Target, CpXC domain-containing protein from Methanosarcina (possibly one domain of it): MNNTKSCEVRCTKCRNWFSSQLLQFEDEESFLHSIMYKNREPCPYCNAVVTYDKEIMRFVEKDGTGKVVKETRYLYDF
Starting binder, an antibody Fv with heavy chain (HC) and light chain (LC), each numbered sequentially: VH: QVQLVESGGGVVQPGRSLRLSCAASGFTFSNYAMHWVRQAPGKGLEWVAVMSFNGILSDYVDSVKGRFTISRDNSKNTLYLQMNRLRAEDTAVYYCARTHGAKAPPDVNVINTNLDVWGQGTTVTVSS VL: DIQMTQSPSSLSASVGDRVTITCRASQGISNLLGWYQQKPGKAPKRLIYAASNLQSGVPSRFSGSGSGTEFTLTISSVQPEDFVTYYCLQEYQLPLTFGGGTKVEIK

Computed backbone of the complex, before any changes:
């Protein structure tokens, strides 16, 4: 059974993670090396329009039950 | 097999124009941001420009802003660089390069910066 | 713009030597640094992405490390085909900027 990969956005209103219907990446590398110019899409749970960049996104791998087994976030450089 | 082939280089006088092409094959071109990188004779690599997968977003190194225009035609799997008002310091081998892809509808605002595939280069010489 | 200072500009080595090349960024770039190899008359080829991830098909003698502002490329036992030029590239923000290059020469 193959794991699934997706890019998710955290809704700024209801705080749920949802899979982006607009922006997906082949892999973790592509996600990390992206530069975004504020994209917008509605949250499927609360219908708030979320404006997002990498700070409120994650790249995840989920098993066949939907459990997150790997998560990648954009890391601030300090 | 993924392949990028540049063309359109040549010898021109300062102040003239050239248009470079980069023909892509072996991948879904419309999923990838594309870059131009140049290398002056005996010198290192210099990034020149980027074009987003959907053709909407572009950016340039300061030394070419206002003179160079990057564009793409996804129906022809081709990236372009229009170079106007050429100067001696624009003399270089010009490479096109592909990033890793993003899957997105045409209205998404993203550029990728990881250059995984390069063409063979085309030479531009600007001299009197 | 982010300046990349690559050192040394050249070095001499014998087959089997350990070779270390460094790049320093003028500001933090997280781990978003690539290493590229360029043979004479050829286009660059990517060796490493995100500072430490080996590109598929690249020999395991190549490794990368670092984050923030300091990065290294190491060749654990240099081979005859490795006597070429190497560049780092900061992939964090536009404009993308390369280090000045390191030519690895046979002693």
């Amino acid at each position: 059974m193959n794991n699934t990969k997706s890019c998710e956005v955290r809704c700024t209103k209801c705080r749920n993670w949802f899979s982006s219907q607009l922006l997906q990446f082949e892999d973790e590398e592509s996600f990390l090396h992206s530069i975004m110019y504020k994209n917008r899409e509605p949250c499927p749970y609360c219908n708030a329009v979320v404006t997002y960049d990498k700070e409120i996104m994650r790249f995840v791998e989920k098993d066949g039950t939907g459990k997150v087994v790997k998560e990648t976030r954009y890391l601030y450089d300090f | 097999q993924v392949q990028l082939v540049e063309s359109g280089g040549g010898v021109v006088q300062p102040g003239r124009s050239l248009r470079l092409s980069c023909a892509a094959s072996g991948f879904t071109f419309s999923n990838y941001a594309m870059h131009w990188v140049r290398q002056a004779p005996g010198k290192g690599l210099e990034w020149v420009a980027v074009m987003s997968f959907n053709g909407i977003l572009s950016d340039y190194v300061d030394s070419v802003k206002g003179r160079f225009t990057i564009s793409r035609d996804n129906s022809k799997n081709t990236l372009y660089l229009q170079m106007n008002r050429l100067r001696a310091e624009d003399t270089a081998v010009y490479y096109c390069a592909r990033t890793h892809g993003a899957k997105a509808p045409p209205d998404v605002n993203v550029i990728n910066t990881n250059l995984d595939v390069w063409g063979q280069g085309t030479t531009v010489t600007v001299s009197s | 713009d982010i300046q990349m200072t690559q050192s040394p500009s050249s070095l001499s080595a014998s087959v089997g030597d350990r070779v270390t090349i460094t790049c320093r960024a003028s500001q933090g770039i997280s781990n978003l640094l690539g290493w590229y190899q360029q043979k004479p008359g050829k286009a660059p080829k990517r060796l490493i992405y995100a500072a430490s991830n080996l590109q598929s098909g690249v020999p395991s003698r190549f490794s990368g490390s670092g984050s923030g502002t300091e990065f290294t490329l190491t060749i654990s036992s240099v081979q005859p085909e490795d006597f070429v030029t190497y560049y780092c590239l900061q992939e964090y923000q536009l404009p993308l900027t390369f280090g000045g290059g390191t030519k690895v020469e046979i002693k």

Everything here, structures and outcomes alike, was computed and not measured: binding was judged from a model's own scoring of the interface, and whether any of these antibodies really binds is unknown.

The first design changed two residues of the starting binder, H100R in CDR-H3 of the HC and I29N in CDR-L1 of the LC. The model had not settled on a way of docking the starting binder, so nothing reliable can be said about what H100 or I29 touched. With H100R and I29N, binding was predicted to improve by a wide margin, and the pair became the parent sequence. HC R100 now formed a salt bridge with target E26 and D27 and lay against E29 and S30, while LC N29 had no lasting contact with the target. A positive charge among acidic residues probably helped, but the two mutations were made together and the gain can't be divided between them.

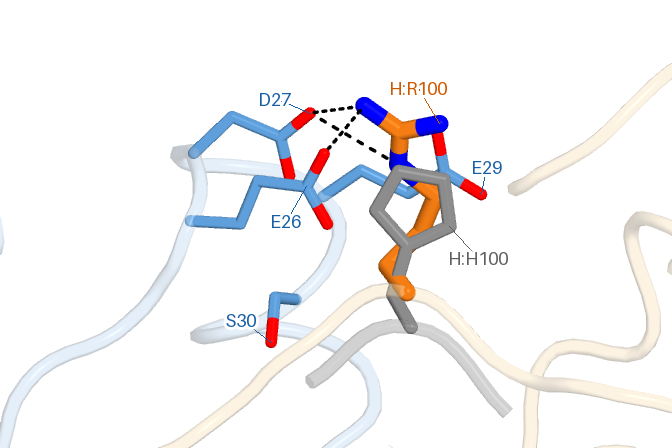
HC H100R with target residues E26, D27, E29 and S30; the old side chain is gray, the new one orange and the target's residues blue. Only one of the repeated predictions is pictured each time, with dashes for its possible hydrogen bonds; the description keeps to bonds found in a majority of the models.

The next design carried G101N, one position further along CDR-H3 of the HC. G101 has no side chain, and it met the target through its backbone, which hydrogen-bonded to the backbone of E26 and also to E26 and S30. Engineered into the parent sequence, the G101N mutation was predicted to loosen binding to the target, so it was dropped. The model no longer gave a reliable placement for N101, so its new contacts can't be described. A likely reason is that any side chain here crowds a backbone that sits close to the target.

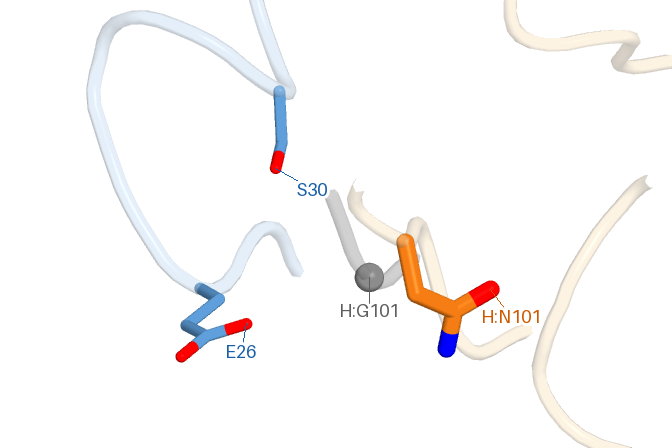
HC G101N with target residues E26 and S30.

N109H came next, also in CDR-H3 of the HC. In the parent sequence N109 rested against target Y37, in a loop near the far end of the contact surface. Introducing N109H gave a predicted improvement in binding, and the mutation was kept. H109 rested against the same Y37, so the contacts by themselves don't explain the gain.

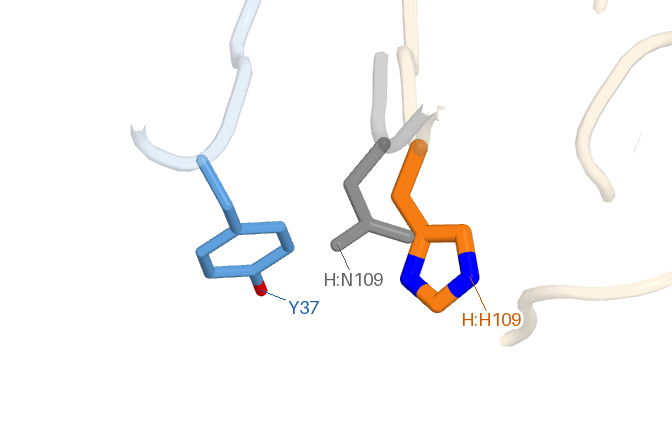
HC N109H with target residue Y37.

Two HC mutations were then made together, Y32K in CDR-H1 and R100E in CDR-H3. Y32 hydrogen-bonded to target E26 and packed against it, and R100 held its salt bridge with E26 and D27 while covering E29 and S30. Probably, Y32K with R100E left the binder holding the target far less tightly, and the parent sequence stayed as it was. K32 found no lasting contact, and E100 ended up near E29, which carries the same negative charge. The backbone hydrogen bonds from G101 to E26 and S30 were lost too, although H109 gained a hydrogen bond to the backbone of Y37 and V110 came to rest on M36. Repulsion between acidic residues is a plausible cause, but the two mutations can't be judged separately.

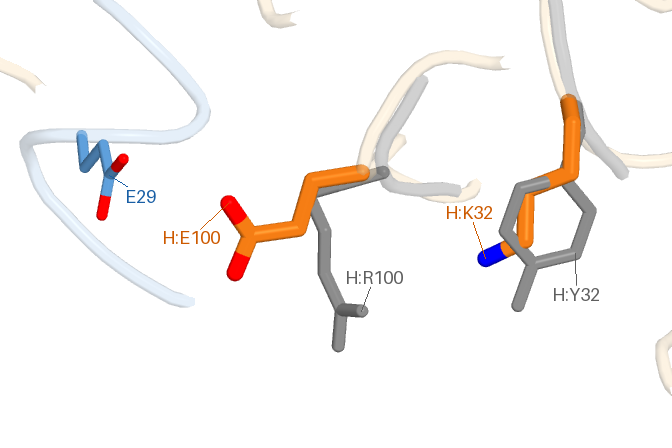
HC R100E and Y32K, with the old binder laid onto the new pose and target residue E29 shown.

R100H put back the residue that the starting binder had at HC position 100, this time alongside LC N29 and HC H109. R100 was still making its salt bridge with E26 and D27 and its contacts with E29 and S30. Carrying R100H, the binder was predicted to form a far weaker interaction with the target than the parent sequence did, and the mutation was rejected. H100 kept only a hydrogen bond to D27. Around it, G101 lost its backbone-to-backbone hydrogen bond with E26, N112 lost its hydrogen bond to S30, and N114 moved off E29. Histidine is smaller than arginine and usually carries less charge, which may be why it held this acidic patch less well.

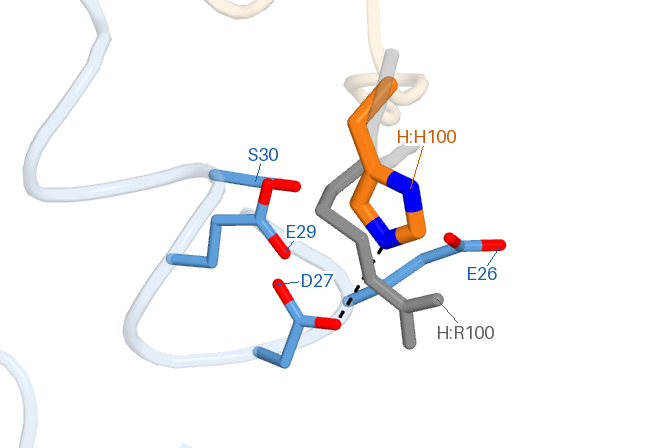
HC R100H with target residues E26, D27, E29 and S30.

N112V was the next HC mutation, again in CDR-H3. The side chain of N112 hydrogen-bonded to S30 on a target helix, both to its backbone and to the residue more generally. With N112V, binding was predicted to improve, and V112 entered the parent sequence. The hydrogen bonds to S30 were gone, and V112 packed against H33 instead. Perhaps a nonpolar side chain simply suits this spot better than a polar one.

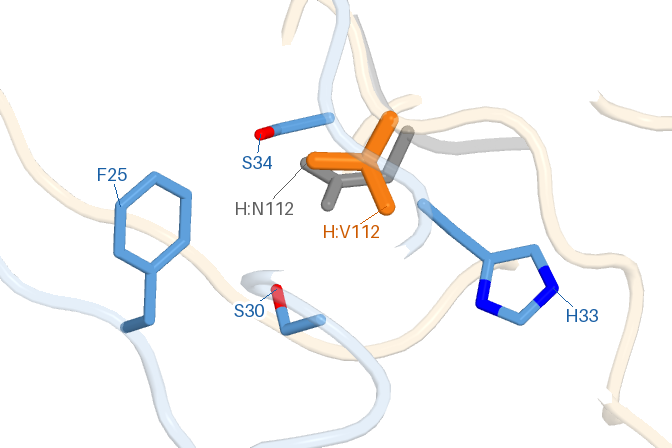
HC N112V with target residues F25, S30, H33 and S34.

T113D changed the neighboring HC residue. T113 was well anchored: its backbone paired with the backbone of target H33, its side chain hydrogen-bonded to that same backbone, and it packed on I35. Engineered into the parent sequence, the T113D mutation was predicted to loosen binding to the target, and it was not kept. D113 held on to the backbone pairing but lost both the side-chain hydrogen bond and the packing on I35; elsewhere V110 gained contact with M36. A charged side chain is probably a poor partner for the nonpolar I35.

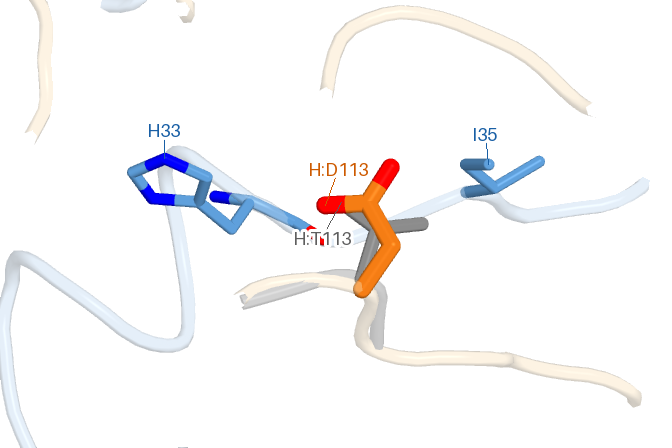
HC T113D with target residues H33 and I35.

R100H was then tried a second time, now in a parent sequence that had V112 in place of N112. R100 still had its salt bridge with E26 and D27 and its packing on E29 and S30. Introducing R100H this time gave a predicted improvement in binding, and H100 was carried forward. It hydrogen-bonded to D27 and packed on D27, E29 and S30, and the only loss nearby was the packing of Y32 on E26. G101 kept its backbone hydrogen bonds, unlike in the earlier attempt. The same mutation had now given opposite results in two backgrounds that differed only at position 112, so its effect seems to depend on that neighbor, though the contacts don't show how.

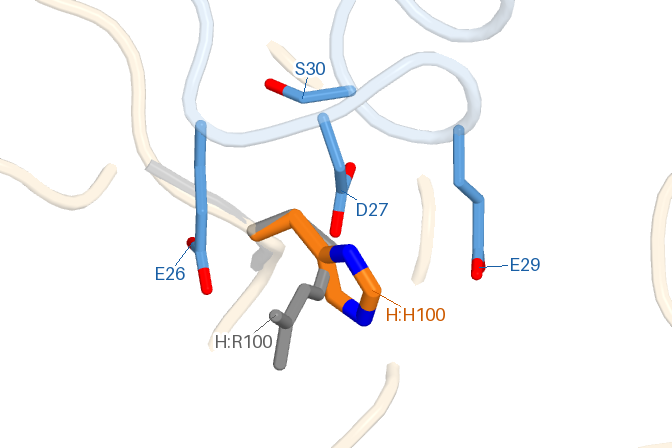
HC R100H with target residues E26, D27, E29 and S30.

HC T113 was revisited with T113V, which is close to threonine in size but lacks its hydroxyl group. T113 still had its backbone pairing with H33, its side-chain hydrogen bond to the H33 backbone and its packing on I35. Probably, T113V left the binder holding the target far less tightly, and the parent sequence was unchanged. V113 kept the backbone pairing and packed on both H33 and I35. H109 and V110 gained contacts as well, with Y37, L23 and M36, while V112 lost its packing on H33. Since the side-chain hydrogen bond was missing here as it was with D113, the hydroxyl group may be what matters.

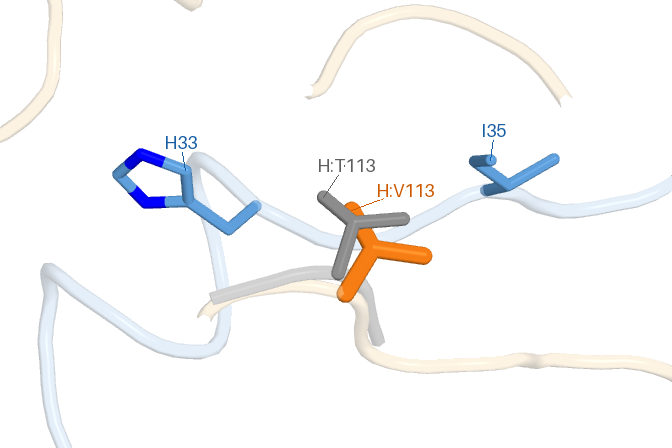
HC T113V with target residues H33 and I35.

The next design turned to the LC with E91Q in CDR-L3. E91 hydrogen-bonded to target H33 and packed against it. Carrying E91Q, the binder was predicted to form an interaction with the target that about matched that of the parent sequence, so E91 was retained. Q91 still packed on H33 but no longer hydrogen-bonded to it. Glutamine is nearly the same size as glutamate, which may be why so little changed.

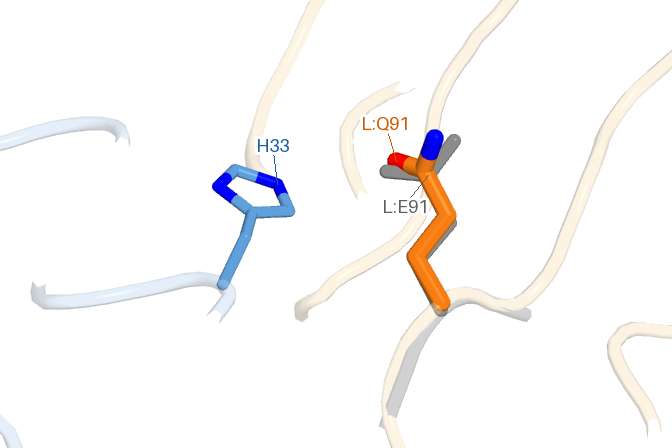
LC E91Q with target residue H33.

Y49L followed, in the LC framework. Y49 packed against target E29. With Y49L, binding was predicted to weaken, and the mutation was set aside. L49 still packed on E29, but the surroundings shifted: LC R46 lost its salt bridge with E29 and HC N114 lost its contacts there, while LC N53 gained a hydrogen bond to E29 and HC V110 and V112 picked up packing on L23 and S30. Leucine has neither the aromatic ring nor the hydroxyl group of tyrosine, and may have supported the contacts around E29 less well.

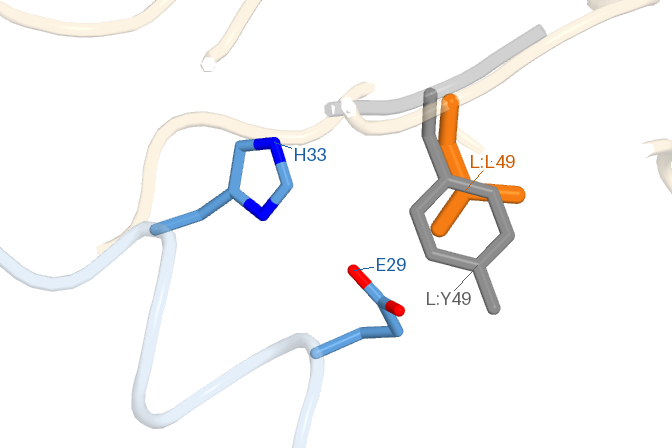
LC Y49L with target residues E29 and H33.

Another pair came next, H109N in CDR-H3 of the HC and Y92L in CDR-L3 of the LC. H109 rested on Y37, and Y92 packed on Y74. Engineered into the parent sequence, H109N and Y92L together were predicted to preserve binding to the target, at about the same strength, and neither was carried forward. N109 made only slight contact with I35, M36 and Y37, while L92 still packed on Y74. Leucine is nonpolar and bulky enough to cover Y74, which may be why it was tolerated, but one mutation could have masked the effect of the other.

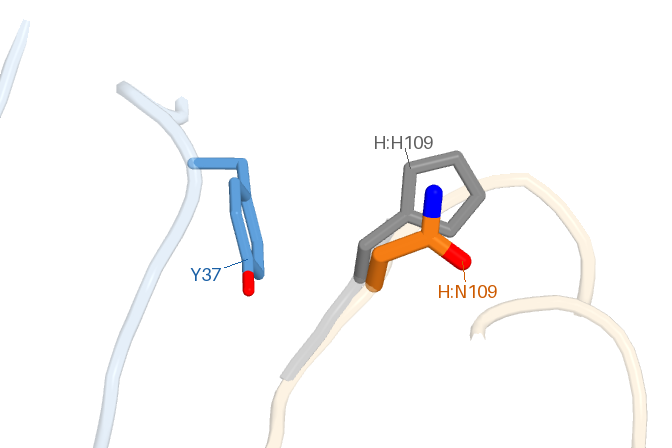
HC H109N with target residue Y37.

N114L went into the end of CDR-H3 in the HC. N114 hydrogen-bonded to E29 and packed on E29 and H33. Introducing N114L gave a large predicted decline in binding, and N114 stayed. L114 packed on the same two residues but could not replace the hydrogen bond. LC Y49 gained one to E29, and HC V110 gained packing on L23. A nonpolar side chain facing a charged glutamate is the likely problem.

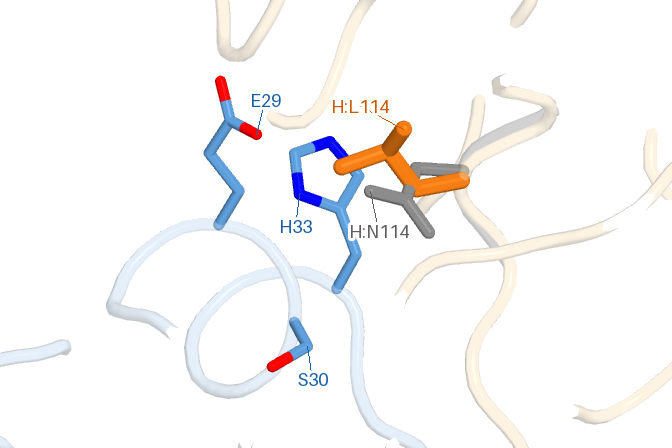
HC N114L with target residues E29, S30 and H33.

G101D returned to the HC glycine. Its backbone was still hydrogen-bonded to E26 and S30. Probably, G101D left the binder holding the target far less tightly, and it was rejected. D101 had no lasting contact, and the hydrogen bonds from Y32 to E26 and from H100 to D27 were lost along with those of G101. H109 gained hydrogen bonds to Y37 and N39. Both side chains tried at this position were predicted to hurt, and aspartate also brought a negative charge towards an acidic patch.

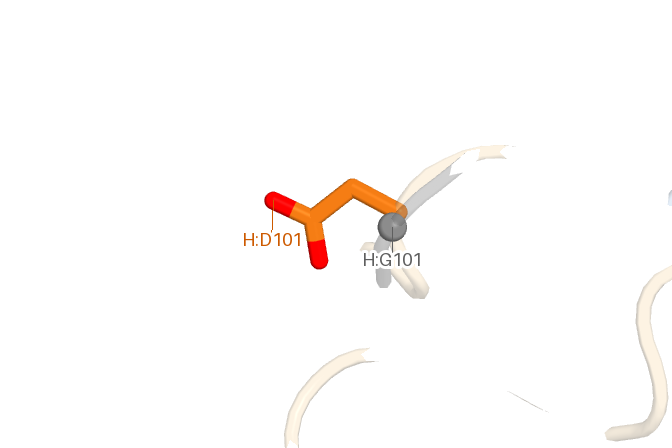
HC G101D, with the old binder laid onto the new pose and no target residue close enough to be drawn.

Y49W came back to the LC framework position that packs on E29. Carrying Y49W, the binder was predicted to form an interaction with the target about as strong as that of the parent sequence, and Y49 was kept. W49 packed on E28 as well as E29. Tryptophan keeps an aromatic ring at this position, which may be why it was tolerated better than leucine.

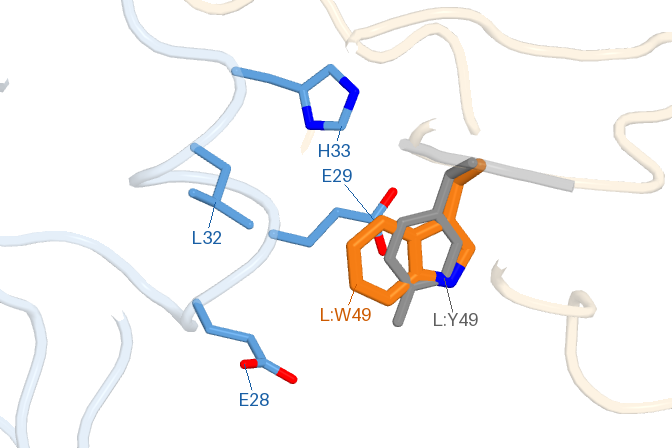
LC Y49W with target residues E28, E29, L32 and H33.

The overall best was therefore the parent sequence that came out of the second R100H design. It differed from the starting binder by LC I29N and HC N109H and N112V, with HC position 100 back to its original histidine, and was predicted to bind far better than the start: VH: QVQLVESGGGVVQPGRSLRLSCAASGFTFSNYAMHWVRQAPGKGLEWVAVMSFNGILSDYVDSVKGRFTISRDNSKNTLYLQMNRLRAEDTAVYYCARTHGAKAPPDVHVIVTNLDVWGQGTTVTVSS VL: DIQMTQSPSSLSASVGDRVTITCRASQGNSNLLGWYQQKPGKAPKRLIYAASNLQSGVPSRFSGSGSGTEFTLTISSVQPEDFVTYYCLQEYQLPLTFGGGTKVEIK

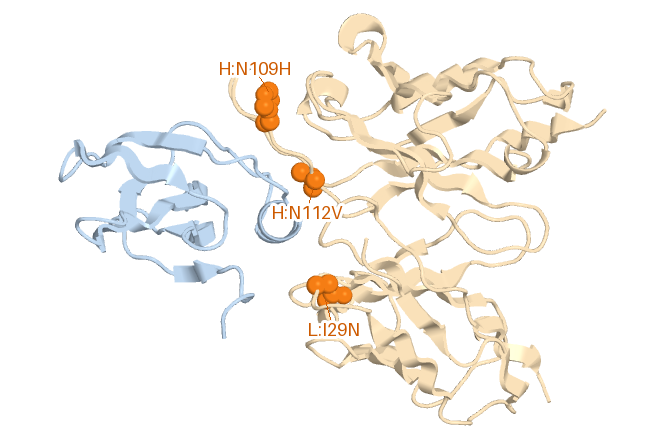
The whole final complex, with the target in pale blue, the binder in pale orange and the side chains that differ from the start as orange spheres.

For this target, the predictions favored a binder that works mainly through CDR-H3 of the HC, with the LC in support. Position 101 should stay glycine, since its backbone meets E26 and S30 and both side chains tried there were predicted to weaken binding. Position 113 wants threonine, which hydrogen-bonds to the backbone of H33 and packs on I35, and position 114 wants a polar residue such as asparagine facing E29. Valine was favored over asparagine at 112, against H33. Position 100 sits among E26, D27 and E29: arginine or histidine can serve there, depending on the residue at 112, while glutamate looked poor, though it was only tried together with Y32K. Histidine at 109 helped when it was introduced, but its later value is unclear. In the LC, an aromatic residue is preferred at 49, and 91 tolerates glutamate or glutamine. Above all, the predictions advise against adding negative charge near the acidic patch, and against giving up the hydrogen bonds made by T113 and N114 for purely nonpolar contact.